# Editing a minibinder against an arthropod MADF domain-containing protein

The target is a MADF domain-containing protein from Arthropoda: MEWSNDEVIEFLQLYEGYPQIWNPRHPGHKNRNIVHDAWKEIENKLSVKTDITEIKKKKDSLMATYRKLLNKVKASKGTGSGTKDVIQPDWFAYNAMSFLHGIYVAKKTISTEAAVASSINRFM

The starting minibinder is: DEIKDELRKLDDKMYEIFYAIIDSLERLAALAEAEGNDEMEQAVLQFYGDEMFAHEKNYDIIDELLNQ

In silico complex, binder last:
Amino acid sequence: MEWSNDEVIEFLQLYEGYPQIWNPRHPGHKNRNIVHDAWKEIENKLSVKTDITEIKKKKDSLMATYRKLLNKVKASKGTGSGTKDVIQPDWFAYNAMSFLHGIYVAKKTISTEAAVASSINRFM
Amino acid sequence: DEIKDELRKLDDKMYEIFYAIIDSLERLAALAEAEGNDEMEQAVLQFYGDEMFAHEKNYDIIDELLNQ
């Protein structure tokens, strides 16, 4: 089934609201019943009349494109950064998937280590 | 069913290994950044992203198998 761009954006906005599906650190992620309930809510709310299997196939297709574009962006930042423009994808859904950037790019953790060290190393 | 019991054991092991890997990769990325080792940092970030995408796919595969 072919989805319009507006239908894809609608799906991505719904999907963003269920971090138990896409955030492995969310406390509900390991509970498959909680994740299944989130997919049922997406199915019920989505204007495209289809089942969860087809919605998951669309999600897989969007993730494959997102992965390719994210890898191009990461490569452009890592090479020639002093002399090259960072690639800015022009795919209509890339910005709508920006909530995933924190999942698929490791967060900078120096501040995290410093915060943990500060709590422990309070000289107590 | 014996097969589903083995799938659930696989699922538990998948989570255990996955979280250990991404915790280590996050720490490695931080260390590489702190040392200014850009080449190492980029390699670790690529590995982290690849592990996250693999988890996302493996999660769905196991879910399909459990619902057969």

All structures here, and all verdicts on whether an edit strengthens, weakens or preserves binding, are computed rather than measured.

## Round 1: Y48P

In the model, does the binder edit Y48P tighten or loosen the complex? It loosens it greatly, so the starting design stays.

Y48, in the binder's second helix, rests against target Y104, V105 and A106. With proline there, the binder cannot be placed reliably on the target. Proline removes the aromatic ring and cannot donate a backbone hydrogen bond, so it may damage both the contact and the helix.

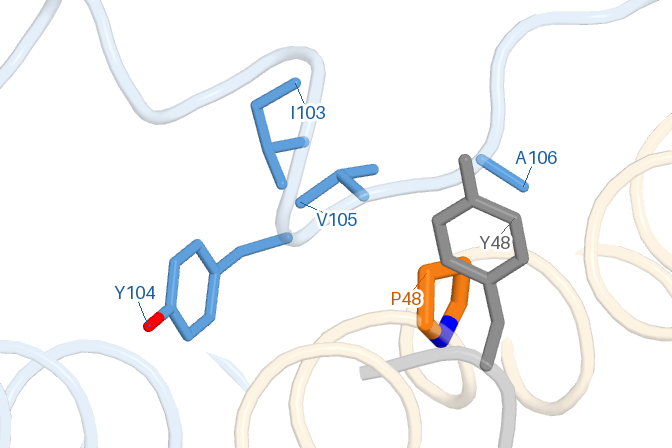
Y48P near target Y104, V105 and A106, with the old side chain gray, the new one orange and target residues blue. These views use one predicted model apiece and draw its polar contacts as dashes; the text goes by what most predictions agree on, which may be fewer bonds.

## Round 2: D50W

Is predicted binding better after D50W, or not? No, it is worse, and the edit is dropped.

Binder D50, in helix 2, forms a salt bridge with target R67. Tryptophan finds no lasting partner, and binder F53 loses its packing against target M63, Y66 and Y104. The salt bridge may help hold that nearby ring in place.

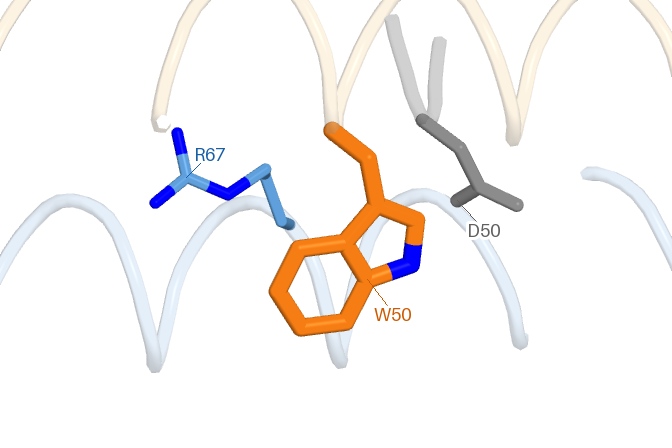
D50W beside target R67.

## Round 3: Y59Q

How does Y59Q look for binding? Poor: predicted binding deteriorates, so tyrosine stays.

Late in helix 2, binder Y59 lies against target H29, R32 and V35 and hydrogen-bonds to the backbone of H29. Glutamine keeps only a backbone hydrogen bond with R32, and the binder shifts. A flexible amide seems unable to replace the ring's broad packing surface.

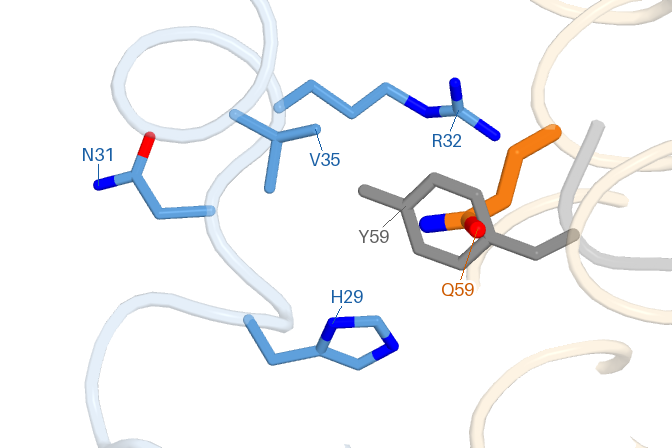
Y59Q among target H29, N31, R32 and V35.

## Round 4: M52Y

Where does M52Y stand against the best design so far in predicted binding? Behind it, and the edit is set aside.

Binder M52, in helix 2, touches target I103 and Y104. Tyrosine keeps these, reaches target W22, P24 and M63, and hydrogen-bonds to the W22 backbone. However, binder F53, H55 and E56 lose their packing with target Y66, P24 and K59, respectively. The rigid ring may gain its contacts at its neighbors' expense.

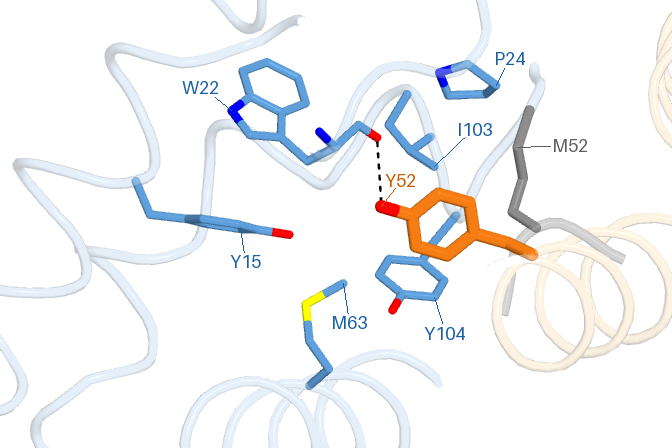
M52Y with target W22, P24, M63, I103 and Y104.

## Round 5: I22R+E33Q

Does I22R+E33Q tighten or loosen the modelled complex? It loosens it sharply, and neither edit is kept.

Both positions are in binder helix 1. I22 only grazes target R25, and arginine there puts two positive charges close together. E33 leans on target K108, whereas glutamine makes no stable contact. Repulsion and lost packing are both plausible causes, but their shares cannot be separated.

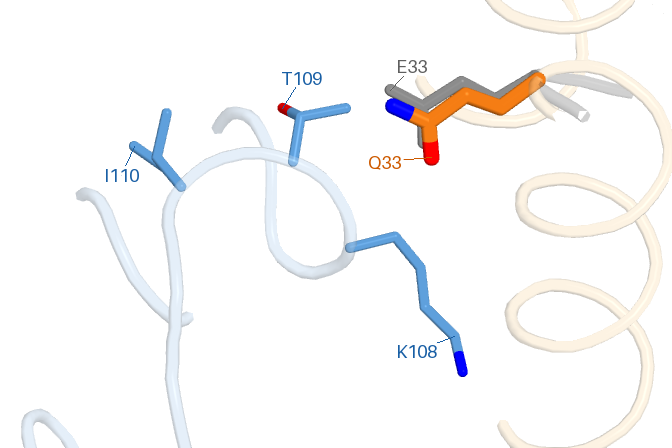
E33Q near target K108, T109 and I110.

## Round 6: D63K

Is binding expected to be better after D63K? No, it is expected to be far worse, so aspartate remains.

Near the end of helix 2, binder D63 forms salt bridges with target R32 and K56. The lysine variant has no dependable bound arrangement. Reversing the charge probably turns attraction to this basic patch into repulsion.

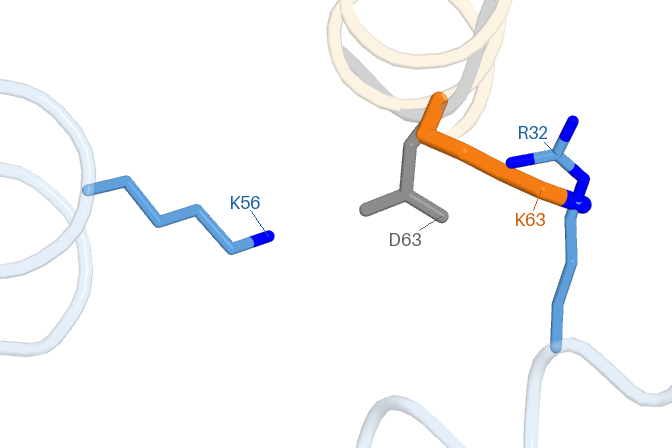
D63K laid onto the earlier design's pose, beside target R32 and K56.

## Round 7: D50Y

How does D50Y look for binding? Unfavorable: the prediction worsens, and D50 stays.

Like tryptophan, tyrosine gives up the salt bridge to target R67 without a steady replacement. The binder shifts and gains contacts with target K74, but its F53 again leaves target M63, Y66 and Y104. That both aromatics fare alike suggests this position benefits from charge more than bulk.

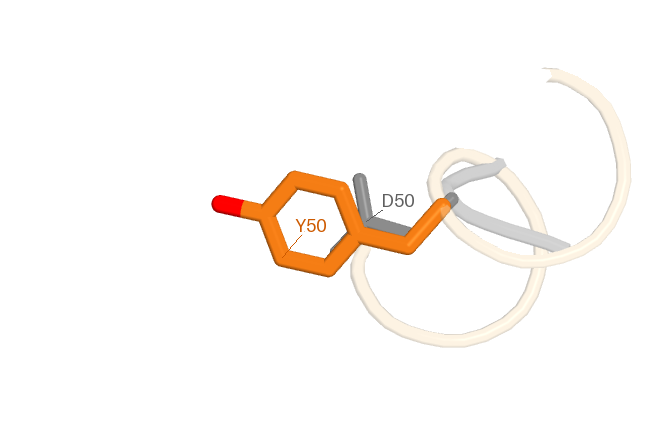
D50Y, with the old binder laid onto the new pose and no target residue close enough to draw.

## Round 8: Y15D

Where does Y15D stand relative to the best design so far? About level in predicted binding, so it is not adopted.

Binder Y15, in helix 1, lies against target K30. Aspartate holds no consistent contact, while binder M52 picks up target P24. Either the tyrosine contributes little, or the new packing offsets its loss.

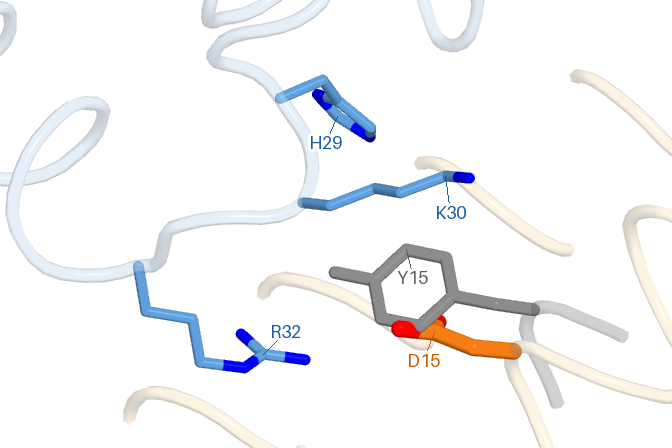
Binder Y15D near target H29, K30 and R32.

## Round 9: G49M

In the model, does G49M tighten or loosen the complex? It tightens it, and this becomes the best design so far.

Binder G49, in helix 2, scarcely reaches target K74 and Y104. Methionine extends to the hydrophobic target L70. Nearby, binder Q46 gains hydrogen bonds to target N71 and K74, and binder Q42 a backbone hydrogen bond with K74. The side chain probably fills unused space, and replacing glycine may also steady the helix.

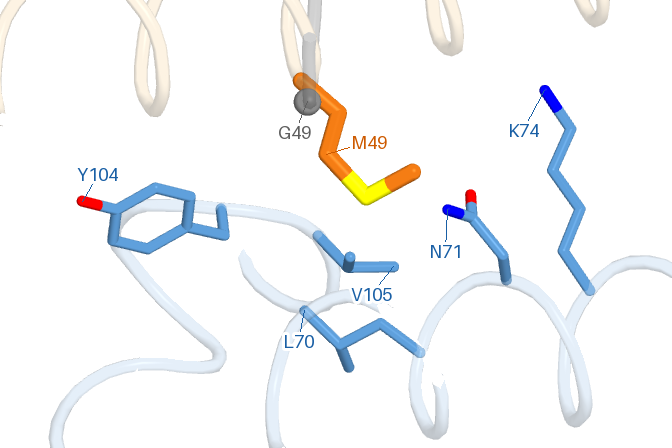
G49M with target L70, N71, K74 and Y104.

## Round 10: Q46E

Is predicted binding better once Q46E is added? No, it is much worse, and the design keeps G49M alone.

Binder Q46, in helix 2, hydrogen-bonds to target N71 and K74. Glutamate might seem a natural partner for lysine, yet it merely brushes N71. The binder shifts, and its M52 loses target I103 and Y104. The site may need glutamine's amide, which can donate hydrogen bonds as well as accept them.

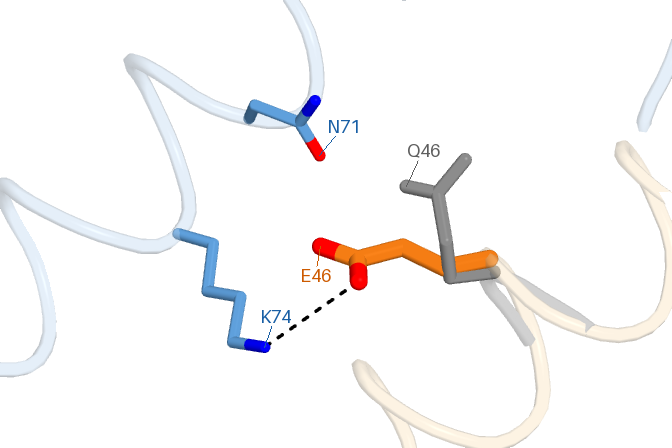
Q46E near target N71 and K74, with the old binder laid onto the new pose.

## Round 11: L45Q

How does L45Q look for binding? Promising: predicted binding improves, and the edit is carried forward with G49M.

In the G49M design, binder L45 in helix 2 only skims target K74 and K108. Glutamine settles against target A106 and hydrogen-bonds to its backbone. Binder E26, A30 and Y48 also gain packing along that target loop. An available backbone group seems better served by an amide than by leucine's hydrocarbon.

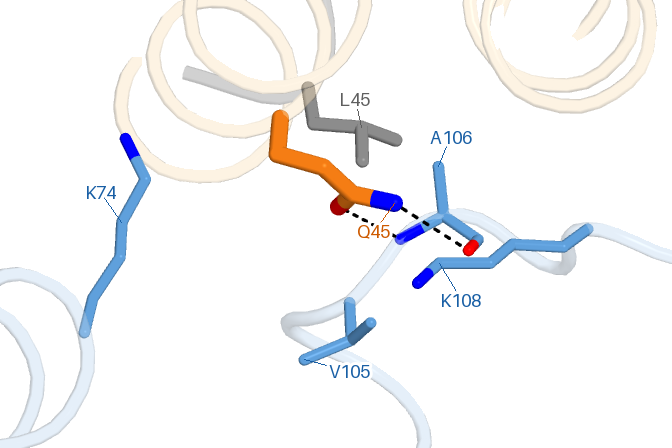
L45Q with target K74, V105, A106 and K108.

## Round 12: D11E+F53I

Where does D11E+F53I stand against the best design so far? Far behind in predicted binding, so both edits are discarded.

In binder helix 1, E11 preserves the salt bridge that D11 makes with target R32. In helix 2, F53 nestles among target M63, Y66, R67, L70 and Y104, but isoleucine reaches only R67. Binder Q42 and Q46 also lose their hydrogen bonds. The missing ring is the likelier cause, although this pairing does not isolate it.

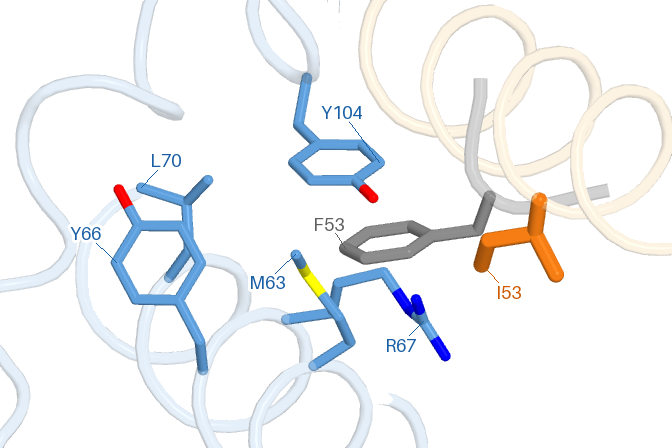
F53I among target M63, Y66, R67, L70 and Y104.

## Round 13: Q46M+M49Y

Does Q46M+M49Y tighten or loosen the computed complex? It loosens it severely, and neither edit survives.

In binder helix 2, M46 touches target R67 but lacks glutamine's hydrogen bonds to target N71 and K74. Binder Y49 still meets target L70, adds R67, and hydrogen-bonds to the backbone of target L100 and G102. The binder shifts, and helix 1 loses packing with target A106 and K108. The new contacts apparently cannot repay these losses, though neither edit can be blamed alone.

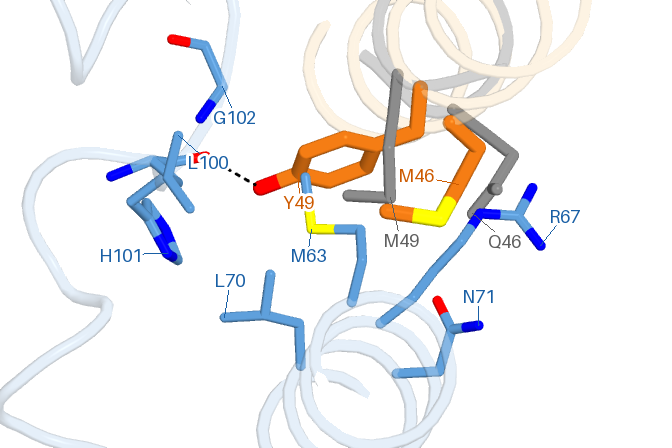
Q46M+M49Y near target R67, L70, N71, L100 and G102, with the old binder laid onto the new pose.

## Round 14: F53D

Is modelled binding better after F53D, or not? No, it is far worse, so phenylalanine stays.

Aspartate at binder position 53 forms a salt bridge with target R67 but abandons target M63, Y66, L70 and Y104. A charge pair appears to be poor compensation for emptying a largely hydrophobic site.

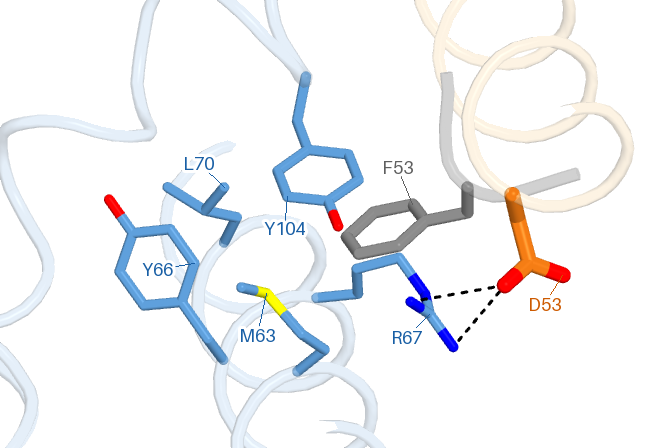
F53D among target M63, Y66, R67, L70 and Y104.

## Round 15: Y19Q+E56D

How does Y19Q+E56D look for binding? Favorable: the prediction improves, and both edits join G49M and L45Q.

In binder helix 1, Q19 keeps tyrosine's hydrogen bond to the target P24 backbone and trades packing against target P24 and K30 for a hydrogen bond to target R25. In helix 2, the shorter D56 loses packing with target K59 and M63 but retains the K59 salt bridge, and it remains near the like-charged target D60. Binder Y59 also regains its hydrogen bond to the target H29 backbone. The added hydrogen bonds may explain the gain, but the credit belongs to the pair.

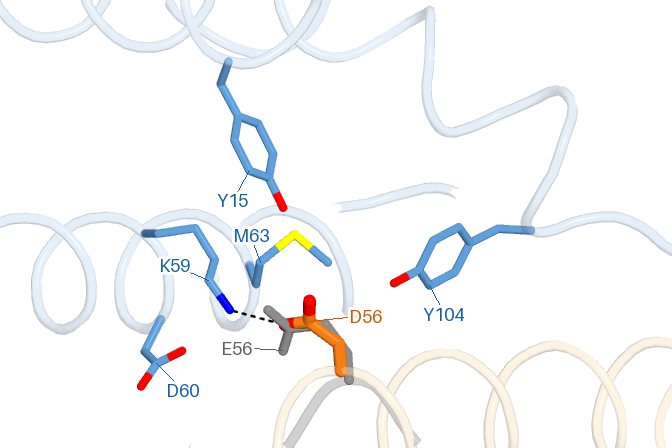
E56D near target K59, D60, M63 and Y104.

## Round 16: Y48H

Where does Y48H stand relative to the best design so far? Roughly level in predicted binding, so Y48 is retained.

Histidine at binder position 48 preserves the packing against target Y104, V105 and A106 and adds a hydrogen bond to the Y104 backbone. Binder Q45 gains target V105, while binder E26 loses target A106. Unlike proline, another aromatic ring seems able to do tyrosine's job.

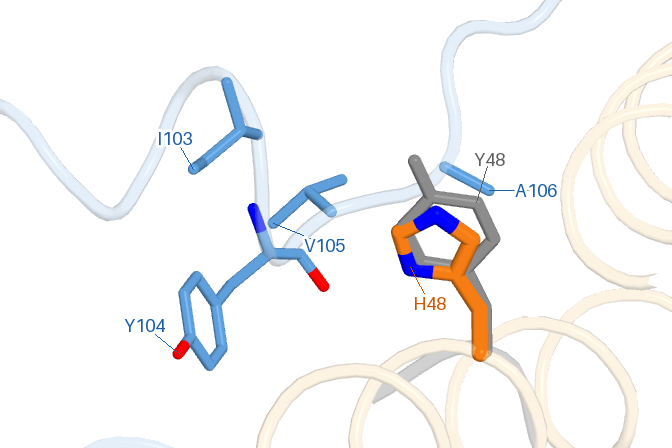
Y48H beside target I103, Y104, V105 and A106.

## Round 17: F53Y

In the model, does F53Y tighten or loosen the complex? It loosens it, and the edit is left out.

Tyrosine at binder position 53 keeps target M63 and R67 and adds A64, but loses Y66, L70 and Y104. Its hydroxyl may be too bulky or too polar for the place where phenylalanine sits, redirecting the ring.

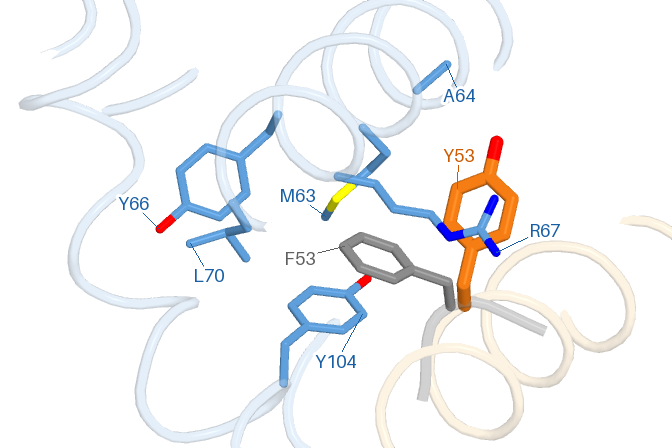
F53Y among target M63, A64, Y66, R67, L70 and Y104.

## What the predictions favor

The best design overall carries Y19Q+L45Q+G49M+E56D and is predicted to bind far better than the start, with a confidently modelled interface.

Its sequence is: DEIKDELRKLDDKMYEIFQAIIDSLERLAALAEAEGNDEMEQAVQQFYMDEMFAHDKNYDIIDELLNQ

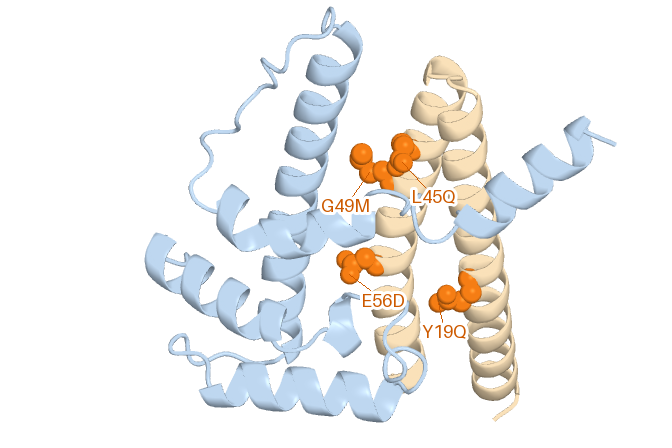
The whole final complex, with the target pale blue, the binder pale orange and the side chains of Y19Q+L45Q+G49M+E56D as orange spheres.

The predictions favor a hydrophobic center on binder helix 2. Phenylalanine at 53 fits among target M63, Y66, R67, L70 and Y104, methionine at 49 reaches target L70, and methionine at 52 covers target P24, I103 and Y104. Rings flank this center: tyrosine or histidine at 48 for the target's Y104 to A106 stretch, and tyrosine at 59 for target H29, R32 and V35.

Around it, they favor acids facing the target's basic residues, notably binder D50 with target R67 and binder D63 with target R32 and K56. Glutamine suits the hydrogen-bonding sites, at 45 for the target A106 backbone and at 46 for target N71 and K74. Binder Q19 and D56 are favored as a pair, while position 15 tolerates losing its ring to aspartate.

The predictions argue against proline at binder position 48, a positive charge at 63, aromatics at 50, glutamate at 46, glutamine at 59, and tyrosine at 52 or 53. Arginine near target R25 is also suspect, though never tried alone. Above all, they disfavor a new contact, even a salt bridge, that costs the packing of binder F53.